The binder studied here, an antibody Fv, covered a patch of loops, helix and a little strand on a response regulator from Thermanaerothrix. Every structure and every statement about binding below came from computation, not measurement.

Target sequence: MNETAEFSSASRRPVVILAERDALVRDLLATALKRLNLKVVTAAEGDEALTLCYQQPPDLLITDIWLPHLNGLDLIRRLKQEDRLIHTQVIIITSLGFPEVVAEAAALGVQDFLIKPVDTEELLARVQRRLG

Starting design: VH: QVQLVQSGAEVKKPGSSVKVSCKASGGSFDEYAIIWVRQAPGQGLEWMGRIILILDKTNYAQKFQGRVTITADKSTTTAYMELSSLRSEDTAVYYCARAVYASGGLLVADWGQGTLVTVSS VL: DIQMTQSPSTLSASVGDRVTITCRASQSIGNSLAWYQQKPGKAPKLLIYKASNLQSGVPSRFSGSGSGTEFTLTISSLQPDDFATYYCQQLSGPPYTFGQGTKLEIK

The two are predicted to dock like this:
């Protein structure tokens, strides 16, 4: 395990929820994230991700927009309406790169919008920045 | 590859409406956008609008604001374009096309066969 | 709206010729530019995406170049099948405007 990018264990591990519908992409990203000593919880659907956010408010949500049953932008909008979730950091990873979608994400306060395919080292750097 | 099959030619009177369908087969219907483009006889291509399917989010060219409505039915994998208050200048071939984000940019490779709409009194 | 201007409007050429069609954007569009070929009665056919990427199944005699505001479609050696109308389209943001077209005719 590469320890140079790992988060400190002096307090609780940060909780990351990863919402991604594609099982192969989800497994790849989750494996990469575990290199940072994070608690990683995965969801395949937007409504599942929202439920997980309510059960254990995450420090970071990493989400695609392309989710069944609740798309990722609506998921983020729901989080922004909840006092206990308003401080959750967000990274979007998606294939949906239309400029107006990027602008909508920015209006929701999302500063990290990544277009698939994603360089896992770039993802890890952005996660550290959001959680550090 | 995605295939897009459009509804057949129509003849319409001025002041009426037309609704053109675009049935998609292959691929995942909700992973892309459908764009609509028209071409009047002897003229160039004109972008009308699009729908981003997963968001059910539309954008229309200003020229068609108030007259065009683009919708989709995920259960039949069919997109629709409705143009109201038809005029003779709306006589054109109407195309649908699939827009995807690929290799860091938009790719519009899949086109329907076109639907001729003739507006005459 | 981003205006796309093609030149020339009409181009006469012979089989075997090298031809160049240009497209200018009224503001920078980066590399968000596509080229299409259209024959009478047919839907447009994608040739080039992202300014320089050759679409699958398109002959290698077609190439695209440029970025920002100036773009070029080149056909290195014209074939009989290449006589058609060519369009550029900007894809950086809606409205996704087209150039007015370039008709390539037999000389």
């Amino acid at each position: 395990m590469n320890e140079t990018a790992e988060f400190s264990s002096a307090s609780r591990r940060p909780v990351v929820i990863l919402a991604e519908r594609d099982a192969l992409v989800r497994d790849l990203l989750a494996t990469a994230l575990k290199r940072l000593n994070l608690k990683v919880v995965t969801a395949a659907e937007g409504d599942e991700a929202l439920t997980l956010c309510y059960q254990q408010p995450p420090d970071l949500l990493i989400t695609d927009i392309w989710l069944p049953h609740l798309n990722g932008l609506d998921l983020i909008r729901r989080l922004k309406q909840e006092d206990r979730l308003i401080h959750t950091q967000v990274i979007i990873i998606t294939s949906l790169g239309f400029p107006e979608v990027v602008a909508e994400a920015a209006a929701l306060g999302v500063q990290d919008f990544l277009i698939k395919p994603v360089d896992t080292e770039e993802l890890l750097a952005r996660v550290q920045r959001r959680l550090g | 590859q995605v295939q897009l099959v459009q509804s057949g030619a129509e003849v319409k009177k001025p002041g009426s409406s037309v609704k053109v369908s675009c049935k998609a087969s292959g691929g995942s219907f909700d992973e892309y956008a459908i764009i609509w483009v028209r071409q009047a006889p002897g003229q160039g291509l004109e972008w009308m609008g699009r729908i981003i399917l997963i968001l059910d989010k539309t954008n229309y060219a200003q020229k068609f604001q108030g007259r065009v409505t683009i919708t989709a039915d995920k259960s039949t994998t069919t997109a629709y374009m409705e143009l109201s208050s038809l005029r003779s200048e709306d006589t054109a071939v109407y195309y649908c096309a699939r827009a995807v984000y690929a290799s860091g940019g938009l790719l519009v490779a899949d086109w329907g066969q076109g639907t001729l709409v003739t507006v005459s009194s | 709206d981003i205006q796309m201007t093609q030149s020339p409007s009409t181009l006469s050429a012979s089989v075997g010729d090298r031809v160049t069609i240009t497209c200018r954007a009224s503001q920078s569009i980066g590399n968000s530019l596509a080229w299409y070929q259209q024959k009478p009665g047919k839907a447009p056919k994608l040739l080039i995406y992202k300014a320089s990427n050759l679409q699958s199944g398109v002959p290698s005699r077609f190439s695209g170049s440029g970025s920002g505001t100036e773009f070029t479609l080149t056909i290195s050696s014209l074939q009989p099948d290449d006589f058609a109308t060519y369009y550029c389209q900007q894809l950086s943001g809606p409205p996704y405007t087209f150039g007015q077209g370039t008709k390539l005719e037999i000389k």

Residues are numbered sequentially along each chain, without an antibody numbering scheme. Binder residues are marked heavy or light.

## Candidate 1: heavy Y101M

Heavy Tyr101, in CDR-H3, lay against the target's Gly97 and Ile115. With Y101M in place, the binder was predicted to bind about as well as the starting design, and the change was not kept. Methionine retained Gly97 and lost Ile115, which suggested that the Ile115 contact contributed little.

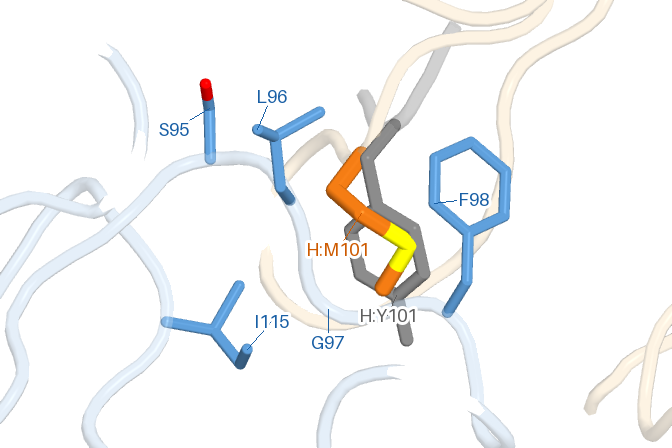
Heavy Y101M near target Gly97, Phe98 and Ile115, with the old side chain gray, the new one orange and target residues blue. In every panel, a dashed line is a polar contact in that particular model; only those that persist from model to model count as bonds in the text.

## Candidate 2: heavy Y101F

Y101F removed only the hydroxyl from the same tyrosine. Predicted affinity was essentially unchanged, so the starting design stayed. Phenylalanine also touched Gly97 alone, and the hydroxyl appeared dispensable in this setting.

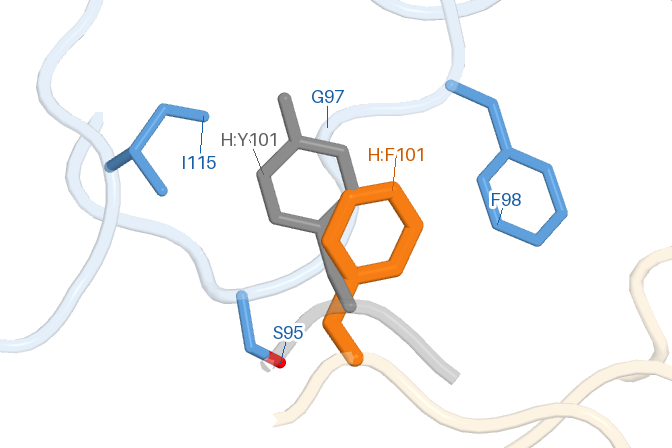
Heavy Y101F near target Gly97, Phe98 and Ile115.

## Candidate 3: light G93N

Light Gly93, in CDR-L3, had no consistent contact with the target. Adding G93N was expected to make little difference to binding, and it was set aside. Asparagine likewise found no steady partner for its amide.

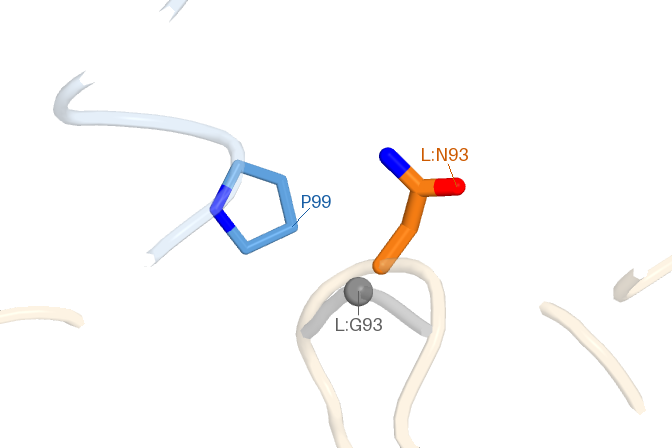
Light G93N near target Pro99.

## Candidate 4: heavy Y101R

Y101R put a positive charge where the heavy-chain tyrosine had met the target's Gly97 and Ile115. This candidate was predicted to bind far worse and was dropped. No reliable complex emerged, so there were no contacts to inspect. A charged group may have been poorly suited to this largely nonpolar spot.

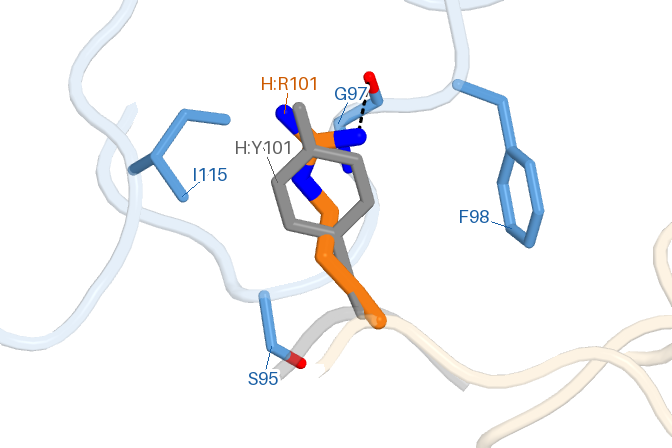
Heavy Y101R near target Gly97, Phe98 and Ile115.

## Candidate 5: heavy Y101L

Y101L replaced the same ring with a branched aliphatic side chain. Computed affinity was far lower, and the tyrosine stayed. Again the binder could not be placed with confidence. Since methionine and phenylalanine had been tolerated, hydrophobicity alone seemed insufficient. A flat ring or flexible chain perhaps fitted against the target's Gly97 where leucine's fork could not.

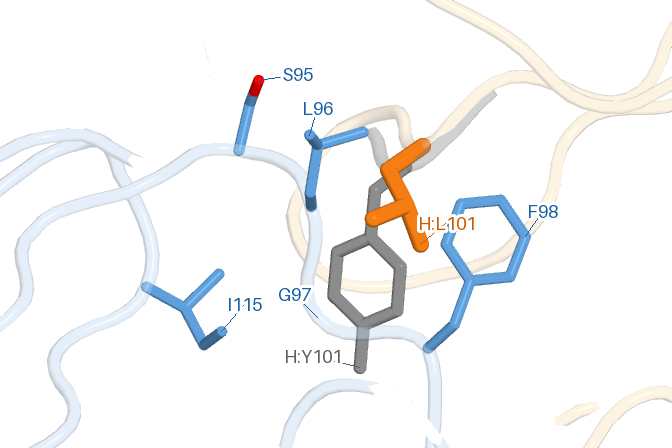
Heavy Y101L near target Gly97, Phe98 and Ile115.

## Candidate 6: heavy L55N

Heavy Leu55, in CDR-H2, rested on the target's Asn71 and Leu73. L55N was expected to make binding much weaker and was rejected. The modelled placement was too uncertain to read. Asparagine is close to leucine in size but polar, so the likely cost was lost hydrophobic packing.

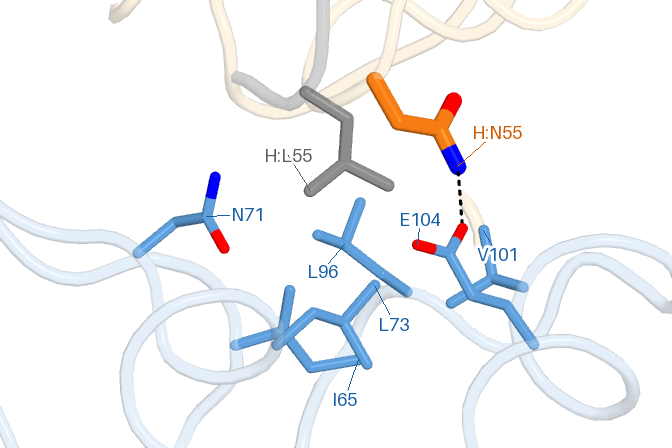
Heavy L55N near target Asn71, Leu73, Leu96 and Val101.

## Candidate 7: light Y96Q

Light Tyr96, in CDR-L3, only grazed the target's Pro99 and Glu100. With Y96Q, predicted binding was about the same, and the change was not adopted. Glutamine made no lasting contact.

Elsewhere, heavy Ile54 gained target Leu96, and heavy Leu55 moved from target Leu73 to Glu100. The salt bridge from heavy Lys57 to target Glu104 disappeared, as did the contact of light Pro94 with target Glu100. These peripheral contacts could apparently shift at little net cost.

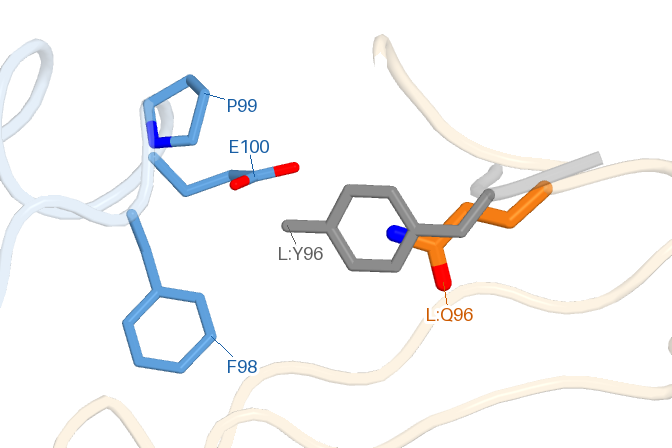
Light Y96Q near target Phe98, Pro99 and Glu100.

## Candidate 8: heavy D30G

Heavy Asp30, in CDR-H1, formed a salt bridge with the target's Arg21 and a backbone hydrogen bond to its Trp66. Once D30G was in the sequence, predicted affinity was far higher, and this became the best design so far.

Glycine merely brushed target Trp66 and Leu96, while heavy Glu31 came close to the similarly charged target Asp64. The peripheral shifts seen with light Y96Q all recurred, so they were unlikely to explain the gain by themselves. Possibly glycine let the loop settle more comfortably beside Trp66. An exposed salt bridge can be worth little, because both charges must give up water to form it.

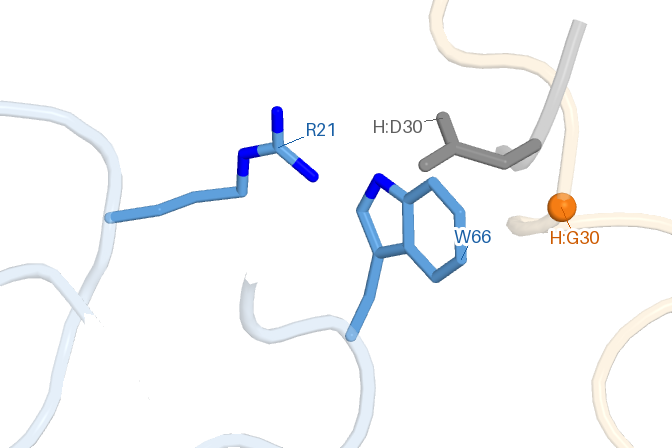
Heavy D30G near target Arg21 and Trp66.

## Candidate 9: heavy V100G

Heavy Val100, in CDR-H3, had no steady contact with the target. Adding V100G to the D30G design was expected to tighten binding, and it was carried forward. Glycine made no steady contact either, so contacts did not explain the result. Removing a β-branched side chain may have freed the backbone to position neighbouring heavy Tyr101.

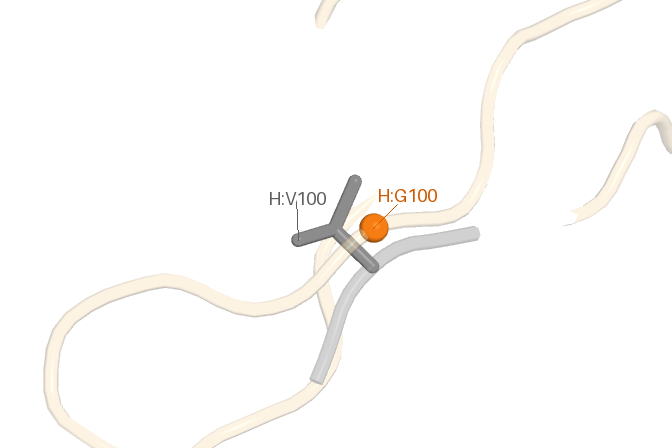
Heavy V100G, with no target residue close enough to be drawn.

## Candidate 10: heavy E31A

Heavy Glu31, in CDR-H1, lay against the target's Trp66 and near its negatively charged Asp64. With E31A, the binder was predicted to bind worse than the best design so far, so glutamate stayed. Alanine removed the like-charge pairing and still touched Trp66. The longer side chain may have covered the indole ring well enough to outweigh any repulsion.

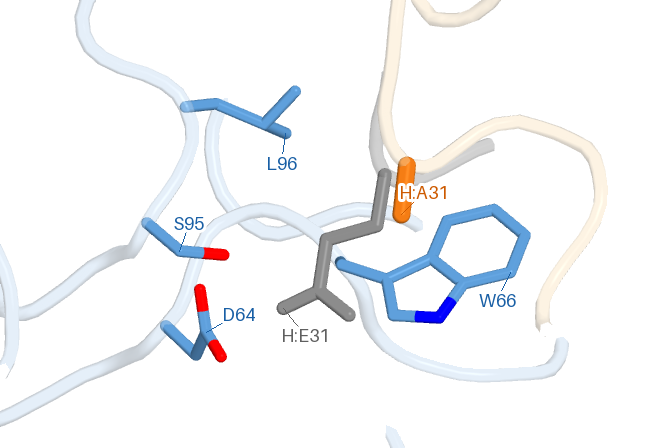
Heavy E31A near target Asp64 and Trp66.

## Candidate 11: heavy A102G

Heavy Ala102, in CDR-H3, did not consistently reach the target. With A102G, computed affinity was higher, and the change joined D30G and V100G in the best design so far. Glycine made only a glancing contact with target Ile115, probably too little to account for the gain. Backbone freedom beside heavy Tyr101 was again a plausible cause.

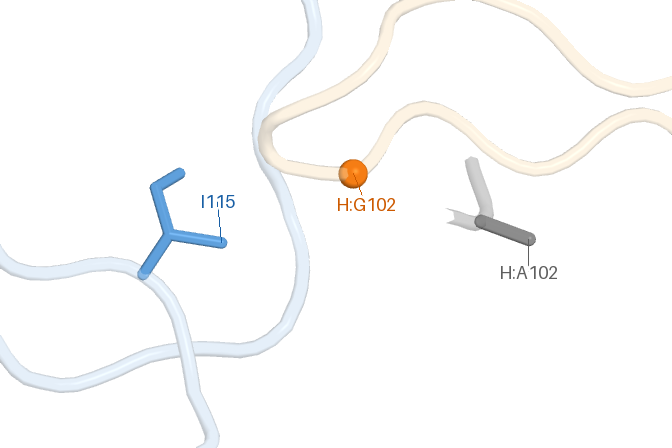
Heavy A102G near target Ile115, with the old binder overlaid on the new pose.

## Candidate 12: light I29V

Light Ile29, in CDR-L1, had no regular partner on the target. I29V was expected to leave binding about the same and was not retained. Valine also stayed clear of the target, consistent with a conservative change outside the interface.

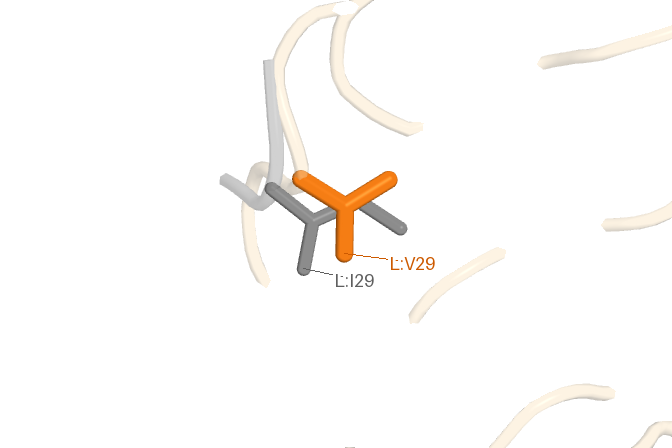
Light I29V, with no target residue near enough to be shown.

## Candidate 13: heavy Y101M

Y101M was now applied to the design with three new glycines. Here heavy Tyr101 packed against the target's Gly97, Phe98 and Pro99 and formed a backbone-to-backbone hydrogen bond with Gly97. This time the binder was predicted to bind far worse, and the change was discarded.

Methionine kept only the packing on Gly97. Heavy Lys57 regained its salt bridge with target Glu104, heavy Leu55 left target Glu100, and heavy Glu31 moved away from target Asp64. A change that had been neutral at the start was now costly, probably because the tyrosine had acquired more contacts to lose.

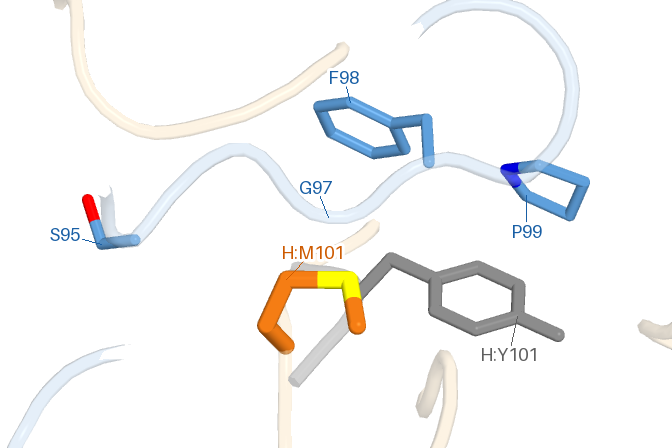
Heavy Y101M near target Gly97, Phe98 and Pro99.

## Candidate 14: heavy Y101S

Y101S put a small polar side chain in place of the ring that spanned target Gly97 to Pro99. Predicted affinity was much lower, and tyrosine was retained.

Serine hydrogen-bonded to the backbone of target Ser95 and Gly97 and still packed on Gly97, but lost Phe98 and Pro99. The surrounding contacts shifted as they had with methionine. In addition, heavy Leu55 lost target Val101, and light Pro94 returned to target Glu100. The new hydrogen bonds apparently could not replace the ring's broad packing.

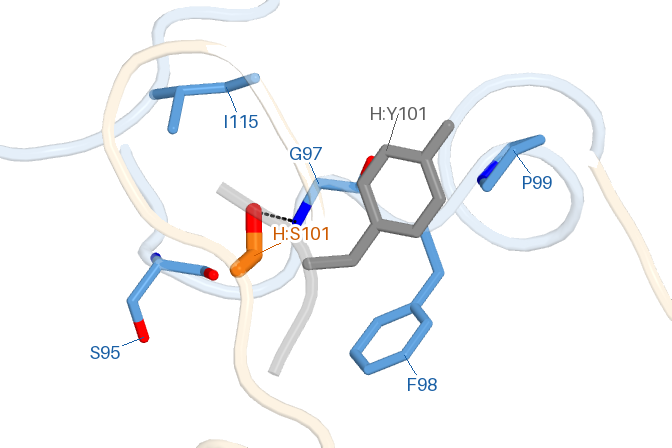
Heavy Y101S near target Ser95, Gly97, Phe98 and Pro99.

## Candidate 15: heavy S103D

Heavy Ser103, in CDR-H3, lightly touched the target's Ile115. Adding S103D was expected to weaken binding, and it was left out. Aspartate grazed target Pro117 instead, and heavy Glu31 gained a contact with target Ser95. The loss may have come from bringing an unpaired charge up to nonpolar residues.

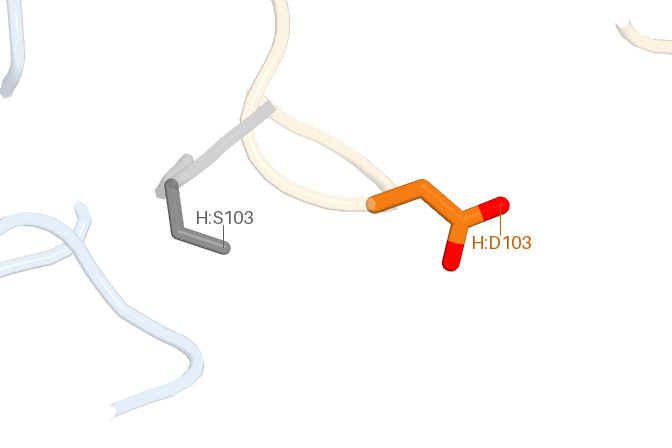
Heavy S103D, with the old binder overlaid on the new pose and no target residue close enough to be drawn.

## Candidate 16: heavy I52V

Heavy Ile52, in CDR-H2, sat against the target's Phe98 and Glu100. With I52V, the binder was predicted to bind far worse, so isoleucine stayed. Valine, one carbon shorter, kept Phe98 but no longer reached Glu100. The position seemed to need a closely fitting side chain.

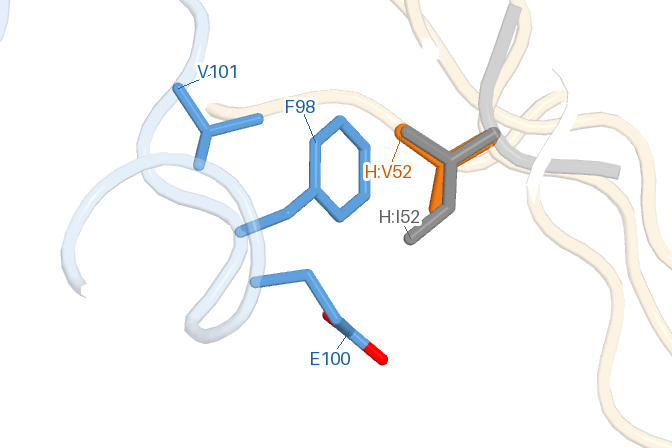
Heavy I52V near target Phe98, Glu100 and Val101.

## The resulting design

The best design overall was candidate 11, carrying heavy D30G, V100G and A102G. It was predicted to bind far better than the starting design, with a confidently modelled interface.

Final design: VH: QVQLVQSGAEVKKPGSSVKVSCKASGGSFGEYAIIWVRQAPGQGLEWMGRIILILDKTNYAQKFQGRVTITADKSTTTAYMELSSLRSEDTAVYYCARAGYGSGGLLVADWGQGTLVTVSS VL: DIQMTQSPSTLSASVGDRVTITCRASQSIGNSLAWYQQKPGKAPKLLIYKASNLQSGVPSRFSGSGSGTEFTLTISSLQPDDFATYYCQQLSGPPYTFGQGTKLEIK

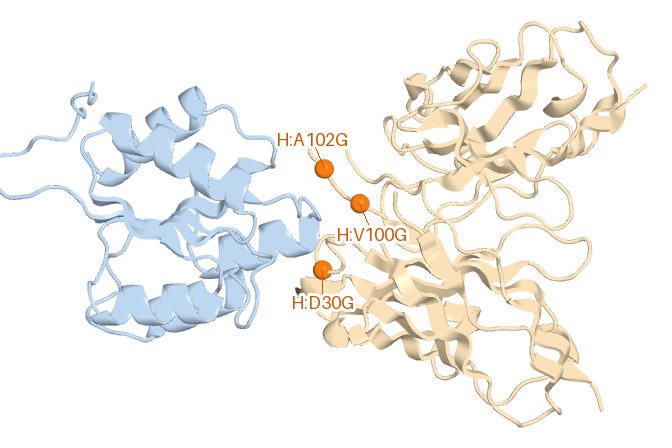
The whole final complex, with the target pale blue, the binder pale orange and the side chains that differ from the start as orange spheres.

## What this target wants

The predictions favored nonpolar packing by the heavy chain around the target's Gly97, Phe98 and Pro99. Heavy Tyr101 covered all three, while heavy Ala33, Ile52 and Leu106 also met Phe98. Heavy position 52 preferred isoleucine's full length, and position 55 preferred leucine, which finally lay against target Glu100, Val101 and Glu104. Heavy Arg50 supplied a salt bridge to target Glu100, although it was never varied.

Target Trp66 formed a second focus, contacted by heavy Glu31, Ile54 and framework Lys74. Glutamate was favored over alanine at heavy 31 despite the nearby target Asp64. Glycine was favored at heavy 30, 100 and 102, perhaps because it let the neighbouring side chains settle.

The predictions argued against arginine, leucine or serine at heavy 101, and against methionine there once the glycines were present. They also disfavored valine at heavy 52, asparagine at heavy 55 and aspartate at heavy 103. The light-chain changes tried made little predicted difference.